The surface covered here is a set of β-strands and their connecting loops, mixing aromatic, aliphatic and charged side chains. It belongs to a gammaproteobacterial LptF/LptG family permease, possibly a single domain of it, and the binder is an antibody Fv. Nothing was tested at the bench: all structures and binding effects are a model's predictions.

Target sequence: MWHRQGDEYIHINAVQPGGKLTGVTRYVFDDQQRLLRSSFAQQALYQDGYWLLEDVVYTDLQERSTSTAQASSERWDVEISPQ

Starting Fv: VH: EVQLVESGGGLIQPGGSLRLSCAASGLTSGYPLMSWVRQAPGKGLEWVSVIITPPDTHYADSVKGRFTISRDNSKNTLYLQMNSLRAEDTAVYYCARQRGYFGSWGQGTLVTVSS VL: DIQMTQSPSSLSASVGDRVTITCQASQDISDYLNWYQQKPGKAPKLLIYDADKLQTGVPSRFSGSGSGTDFTFTISSLQPEDIATYYCQQDDDLPLTFGQGTRLEIK

Backbone model:
């Protein structure tokens, strides 16, 4: 499943019943169409009005370097219906 | 400024295979979205495929299973491997740099699939 | 798949006229709608992105408006060099889809 929101492109490996997404990849671009950040979350769970991403790995792409970061969870305000 | 040059088009029989190349220059570091878009003679535009990062690729249903998009970042080159070609694949094939919209386009390369 | 329907399919107008082309999406695509110009034998050129944003270097006589399902592309004062085919394209969901095109000619 593919979805665009603003400067983000989102790919979802699977949509599960009960407000669950698995394998959520997010790509964030700048206004010159360069990739600034990619991230992969193992899953996303719908909370009342937002999604909670879990086990997230980030890759930040700078002009001459890359770096990585991790988070156990992240609030995600995306316009994707749990239904 | 990004410059895109397609090559590899030609005349091929149905069932044949062909590989298109798109040489890119003027790209900065990073992983821009790259797509193939085609246009049959006298017809409109049709999106074919996109590559984001090497395993993340997507295809139009009309080419899924027959076409493979890939990229060699050391050569700044985008590829489209086309197998099991059909007459309806006849088109000018453009490569385009993308972020939802196609801001930079190559000149196109013609693929003709005919007996 | 999101279907894009352009109207009209062809249009003939005089230099200086205001030209309007419409594009309708089969579902709500927010403002993720782009407009391209294509001259014979050439690649398409992006004019308007995200419904109403003018691409750098594009003359200000070109504009776009709309959101949801109904979008409008306008040339405020037609010039001779604007003879082309115009396409709308949605980028809300894959597959990315284009309208069928509008051929614009000068009377």
């Amino acid at each position: 499943m593919w979805h665009r929101q603003g400067d983000e492109y989102i790919h979802i490996n699977a949509v599960q019943p009960g407000g669950k997404l698995t394998g959520v990849t997010r790509y964030v671009f700048d206004d010159q169409q360069r990739l600034l950040r990619s991230s992969f979350a193992q899953q996303a769970l719908y909370q009342d009005g937002y999604w909670l991403l879990e086990d997230v790995v980030y890759t930040d792409l700078q002009e001459r370097s890359t770096s990585t970061a991790q988070a156990s969870s992240e609030r995600w305000d995306v316009e994707i219906s749990p239904q | 400024e990004v410059q895109l040059v397609e090559s590899g088009g030609g005349l091929i029989q149905p069932g044949g295979s062909l590989r298109l190349s798109c040489a890119a220059s003027g790209l900065t570091s990073g992983y821009p979205l790259m797509s193939w878009v085609r246009q049959a003679p006298g017809k409109g535009l049709e999106w074919v495929s996109v590559i984001i990062t090497p395993p993340d690729t997507h295809y139009a249903d009309s080419v899924k299973g027959r076409f493979t998009i890939s990229r060699d970042n050391s050569k700044n080159t985008l590829y489209l491997q086309m197998n099991s070609l059909r007459a309806e694949d006849t088109a000018v094939y453009y490569c385009a740099r993308q972020r939802g919209y196609f801001g930079s386009w190559g000149q196109g390369t013609l693929v003709t699939v005919s007996s | 798949d999101i279907q894009m329907t352009q109207s009209p399919s062809s249009l003939s107008a005089s230099v200086g006229d205001r030209v309007t082309i419409t594009c309708q999406a089969s579902q709500d695509i927010s403002d993720y709608l782009n407009w391209y110009q294509q001259k014979p034998g050439k690649a398409p050129k992006l004019l308007i992105y995200d419904a109403d944003k003018l691409q750098t270097g594009v003359p200000s006589r070109f504009s776009g408006s709309g959101s949801g399902t109904d979008f409008t592309f306008t040339i405020s004062s037609l010039q001779p060099e604007d003879i082309a085919t115009y396409y709308c394209q949605q980028d809300d969901d894959l597959p990315l889809t284009f309208g069928q095109g509008t051929r614009l000619e000068i009377k």

HC and LC mark the binder's heavy and light chains, each numbered sequentially rather than by an antibody scheme. Every mutant is made from the current lead and compared with it.

## HC positions 31 and 52

What does HC Y31→F / HC I52→T do? It removes a hydroxyl in CDR-H1 and puts a smaller, polar residue in CDR-H2. The starting design has no reliable placement on the target, so neither old residue has known contacts.

The mutant ranks lower, and the starting design stays. It too lacks a reliable placement, leaving no contacts to explain the result.

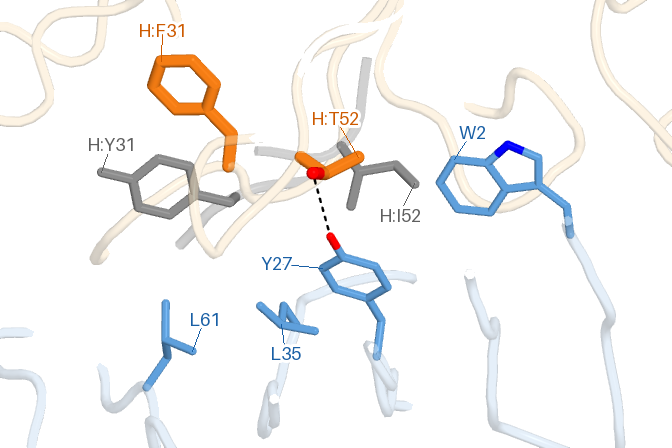
HC Y31→F / HC I52→T near target W2, Y27, L35 and L61, with old side chains gray, new ones orange and target residues blue. Dashes in these pictures mark polar contacts in a single prediction; the description keeps to bonds found in a majority of the models.

## LC position 93

In CDR-L3, again with no known contacts, how does trading an acid for a small neutral residue, LC D93→S, fare?

It is computed to be favorable and becomes the current lead. The Fv now adopts a credible pose, with S93 just grazing target W2. So faint a contact explains little; shedding the charge may be what matters.

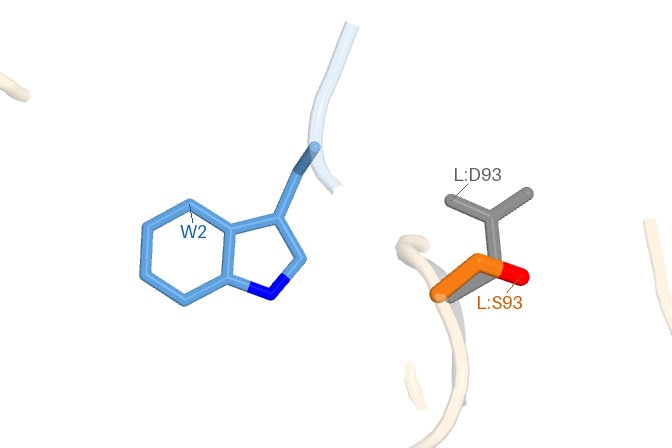
LC D93→S beside target W2.

## HC position 31

HC Y31 rests against target L35 and L61. What comes of enlarging its ring with HC Y31→W?

Predicted affinity is essentially unchanged, and the lead is kept. Tryptophan meets the same two leucines, so the extra ring area apparently adds little.

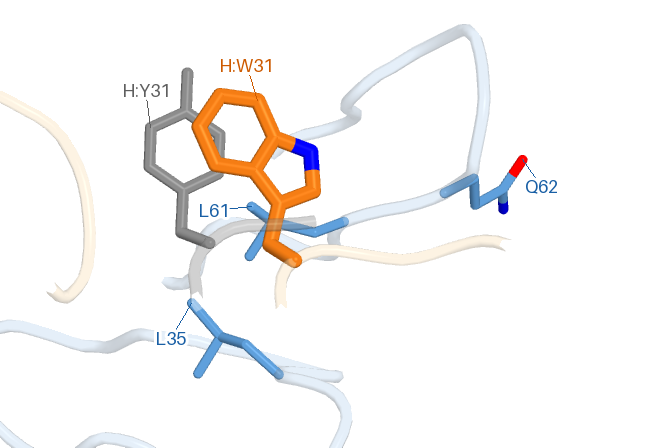
HC Y31→W with target L35, L61 and Q62.

## LC positions 50 and 91

LC D50 in CDR-L2 and LC D91 in CDR-L3 both form salt bridges with target R4, and D91 also packs against it. How does LC D50→E / LC D91→K compare?

This is a large predicted loss, and both mutations are discarded. The mutant has no dependable pose. Lysine would put a positive charge beside the arginine, a likely cause, though the longer glutamate may also fit poorly.

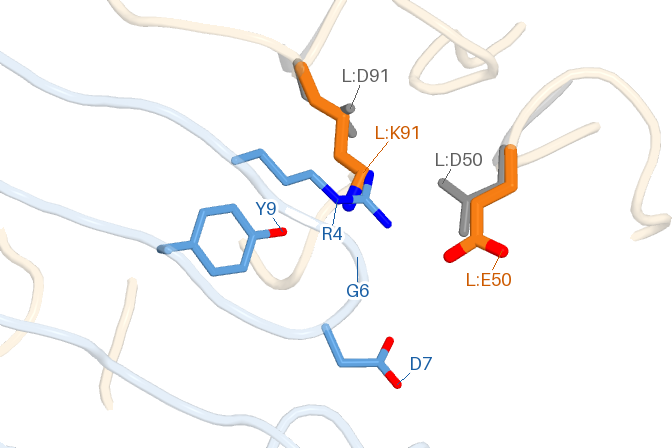
LC D50→E / LC D91→K laid onto the earlier design's pose, by target R4, G6, D7 and Y9.

## HC positions 30 and 58

HC G30 in CDR-H1 makes no lasting contact, while HC H58 in CDR-H2 lies against target W2 and H11. What follows from HC G30→I / HC H58→Y?

Predicted affinity rises, and the pair enters the lead. I30 packs against target E63, R64 and S65. Y58 keeps the histidine's contacts and adds a hydrogen bond to target Y27. Either the added surface or the new bond could be responsible.

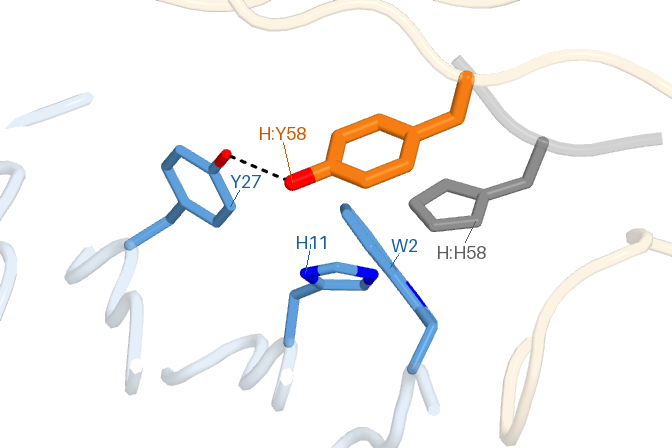
HC H58→Y among target W2, H11 and Y27.

## HC position 31 and LC position 91

HC Y31 now touches target L61. LC D91 pairs with target R4, and both hydrogen-bonds to and packs against target Y9. Where does HC Y31→R / LC D91→H land?

It ranks far lower and is dropped. The model can no longer place the Fv with confidence. Mostly neutral histidine would be a poor charge partner for R4, but this mutant cannot separate that from the effect of the new arginine.

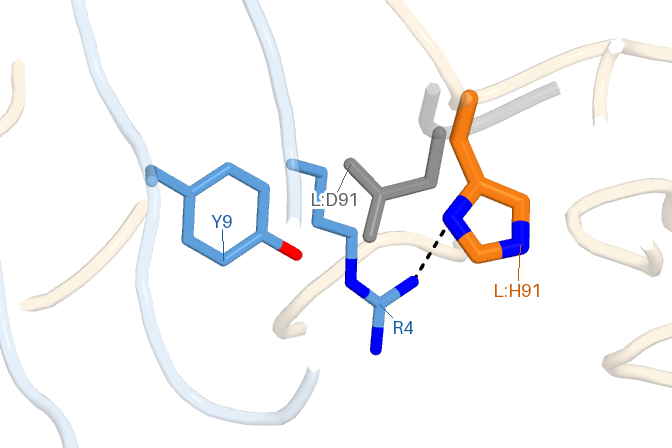
LC D91→H next to target R4 and Y9.

## LC position 50

What happens when LC D50→K alone reverses the charge of a residue salt-bridged to target R4?

Predicted affinity falls sharply, so D50 stays. K50 finds no stable partner, and HC R99 moves away from target R4, losing its salt bridge to target D7 and its packing on F29. Swapping attraction for repulsion seems to unsettle the neighboring loop too.

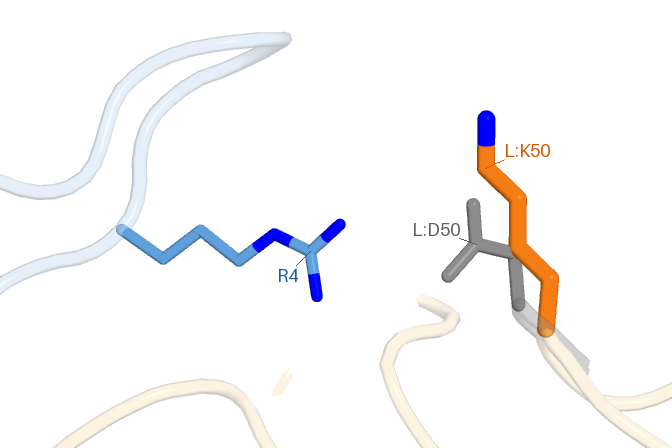
LC D50→K and target R4.

## LC positions 32 and 93

LC Y32 in CDR-L1 packs against target R4 and hydrogen-bonds to the backbone of target G6, while LC S93 only brushes target W2 and H3. How do two aliphatic replacements, LC Y32→V / LC S93→L, perform?

The pair is computed to be strongly unfavorable and is set aside. No trustworthy pose remains. Valine has neither the tyrosine's broad face nor its hydroxyl, although leucine could also crowd its site.

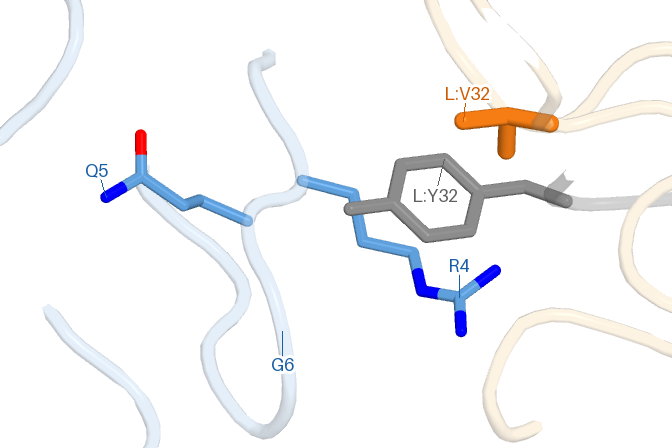
LC Y32→V near target R4, Q5 and G6.

## HC positions 56 and 100

HC D56 in CDR-H2 packs against and hydrogen-bonds to target Y27. HC G100 in CDR-H3 bonds through its backbone to target Y9. What is the effect of HC D56→P / HC G100→A?

The result is a predicted loss, and the lead stands. A100 keeps the backbone bond and adds packing on Y9, and HC T28 reaches target R34. However, P56 hardly meets Y27, and HC Y58 loses its bond to that residue too. Those two missing hydrogen bonds plausibly outweigh the additions.

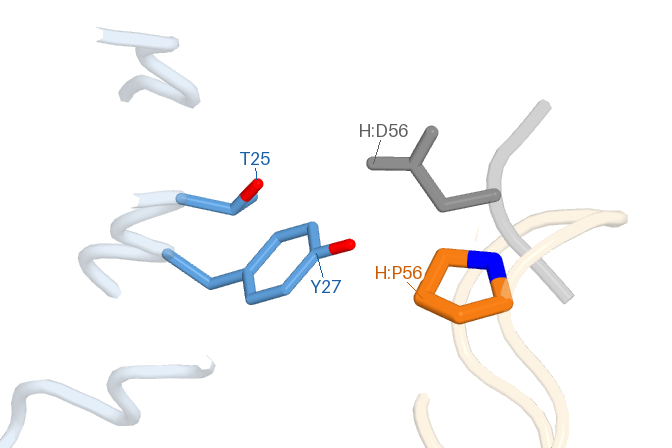
HC D56→P beside target T25 and Y27.

## HC position 52 and LC position 32

HC I52 sits against target Y27 and L35, and LC Y32 still contacts target R4 and G6. How does HC I52→Y / LC Y32→T rank?

Far lower, so neither mutation is kept. The binding position becomes uncertain. A tyrosine may be too bulky at HC 52, and threonine is probably too short to take over at LC 32; either could account for it.

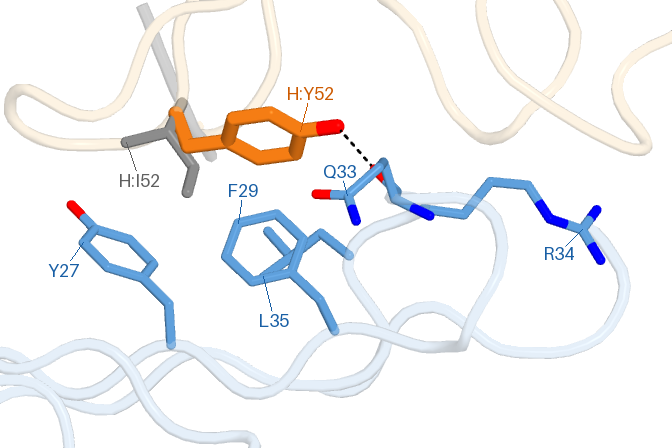
HC I52→Y with target Y27, F29, Q33, R34 and L35.

## LC position 32

Arginine is long, flat-ended and able to donate hydrogen bonds. What does LC Y32→R do in place of the ring that touches target R4 and G6?

This single mutation brings a large predicted loss and is rejected. Again there is no settled pose. Repulsion from R4 may contribute, but all three replacements tried here remove the ring, suggesting that the tyrosine itself matters.

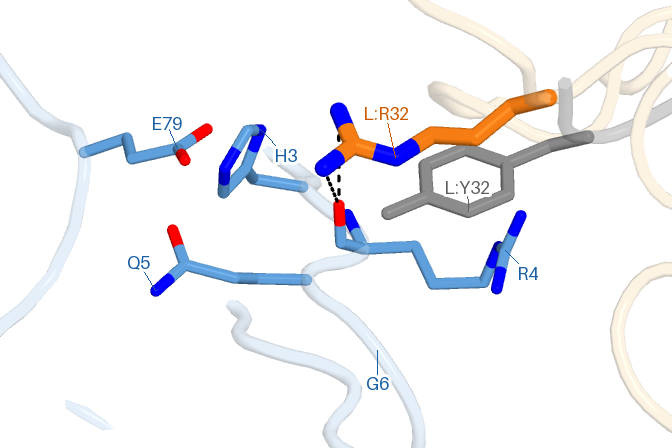
LC Y32→R amid target H3, R4, Q5 and G6.

## HC positions 29 and 31

HC S29 has no consistent contact, and HC Y31 leans on target L61. What comes of putting two charges into CDR-H1 with HC S29→D / HC Y31→R?

The mutant ranks higher and takes over as the current lead. D29 packs against target E63. R31 stretches across target R34, L35, L61, Q62 and E63 and forms a backbone-to-backbone hydrogen bond with L35. HC I30 gains a similar bond to E63, while HC T28 packs on target R64 and HC Y58 on target Y27.

Closer seating of the loop seems to outweigh the like charges of R31 and R34, though neither mutation can take sole credit. Since R31 is accommodated here, LC D91→H becomes the likelier cause of its earlier pairing's poor showing.

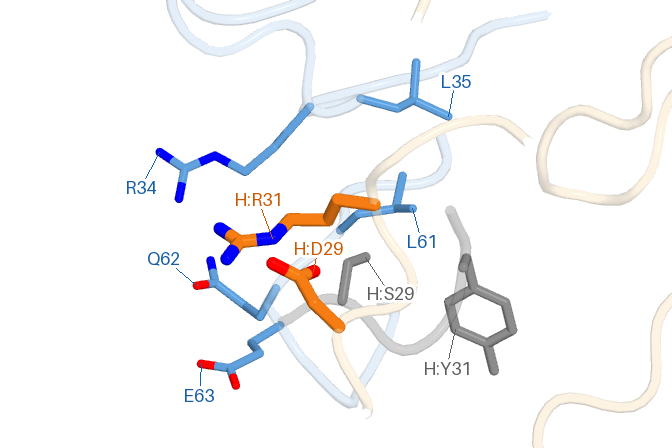
HC S29→D / HC Y31→R by target R34, L35, L61, Q62 and E63, with the old binder laid onto the new pose.

## HC position 33

HC L33 in CDR-H1 nestles against target F29 and L35. How does the larger ring of HC L33→Y sit there?

Predicted affinity falls, and leucine is retained. Y33 keeps F29 but loses L35, and HC R31 gives up its backbone bond to L35, although LC S93 now packs on target W2. The ring may push the loop off its seat.

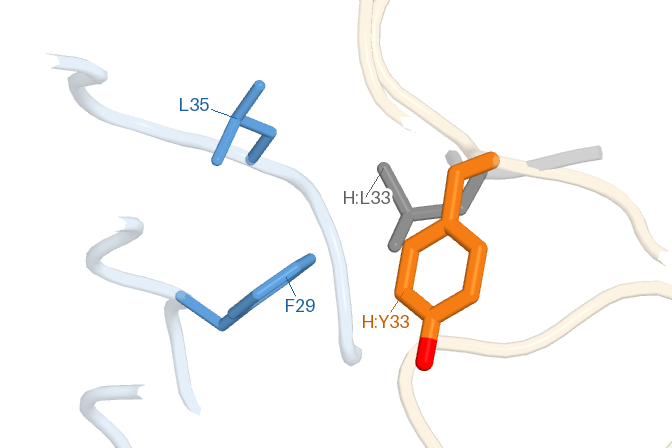
HC L33→Y against target F29 and L35.

## HC position 53

HC T53 in CDR-H2 packs on target L61 and bonds through its backbone to target S38. What does the more hydrophobic HC T53→I change?

The ranking holds about level, and the lead keeps T53. Isoleucine contacts target L35, T59 and L61, and HC R99 gains hydrogen bonds to target Q33 and the G6 backbone. The bond to S38 disappears, so the changes may cancel.

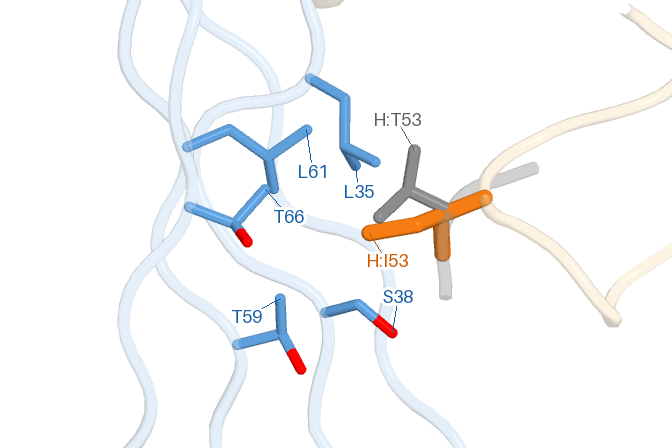
HC T53→I among target L35, S38, T59 and L61.

## HC position 100

HC G100 offers target Y9 only a backbone hydrogen bond. What happens when HC G100→F gives it an aromatic side chain?

This is a predicted gain, and the mutant becomes the current lead. F100 packs against target Y9 and F29, HC R99 bonds to target Q33, and LC S93 packs on target W2. The backbone bond to Y9 goes, as do HC Y58's contact with target H11 and a backbone bond between LC D92 and target R4. Covering two aromatic rings probably more than repays these costs.

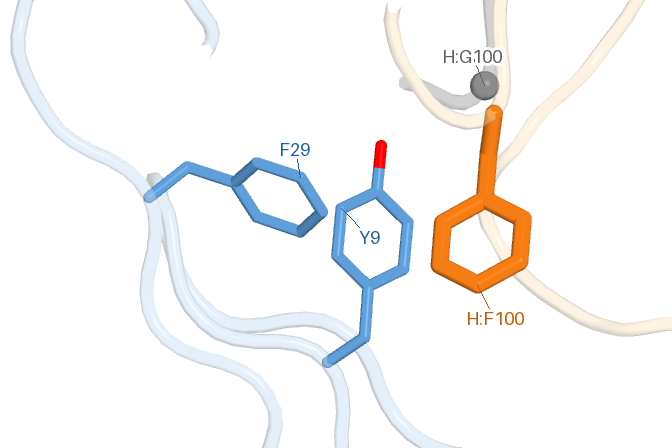
HC G100→F with target Y9 and F29.

## The resulting Fv

The best design overall carries HC S29→D / HC G30→I / HC Y31→R / HC H58→Y / HC G100→F / LC D93→S. It ranks far higher than the start, and its interface is confidently predicted.

Final Fv: VH: EVQLVESGGGLIQPGGSLRLSCAASGLTDIRPLMSWVRQAPGKGLEWVSVIITPPDTYYADSVKGRFTISRDNSKNTLYLQMNSLRAEDTAVYYCARQRFYFGSWGQGTLVTVSS VL: DIQMTQSPSSLSASVGDRVTITCQASQDISDYLNWYQQKPGKAPKLLIYDADKLQTGVPSRFSGSGSGTDFTFTISSLQPEDIATYYCQQDDSLPLTFGQGTRLEIK

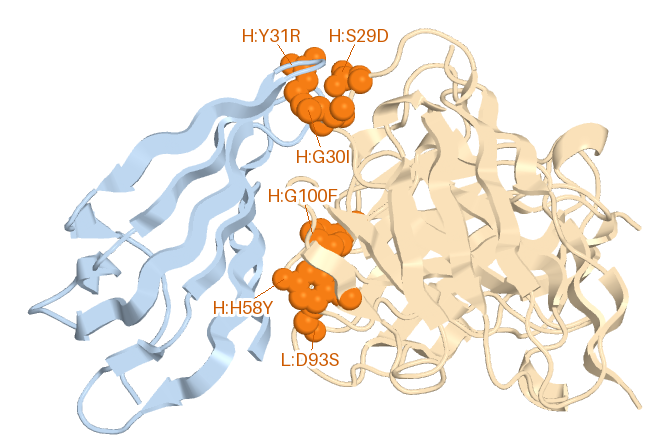
The whole final complex, with the target pale blue, the binder pale orange and side chains that differ from the start as orange spheres.

## What this target asks of a binder

The predictions favor surrounding target R4 with acids at LC 50 and LC 91 and a tyrosine at LC 32. Every mutant that alters this group ranks far lower, and positive charge there is especially worth avoiding. Nearby, serine is preferred to aspartate at LC 93.

On the target's strands, they favor phenylalanine at HC 100 against Y9 and F29, and leucine rather than tyrosine at HC 33 against F29 and L35. Paired mutations suggest, less firmly, keeping HC I52 against target Y27, with HC D56 and HC Y58 as its hydrogen-bonding partners. HC R99, never varied, supplies a salt bridge to target D7.

Along target L35 and L61 to S65, the predictions favor a close-fitting CDR-H1 with D29, I30 and R31, secured by backbone hydrogen bonds. Extra bulk alone, as with tryptophan at HC 31 or isoleucine at HC 53, brings no predicted gain.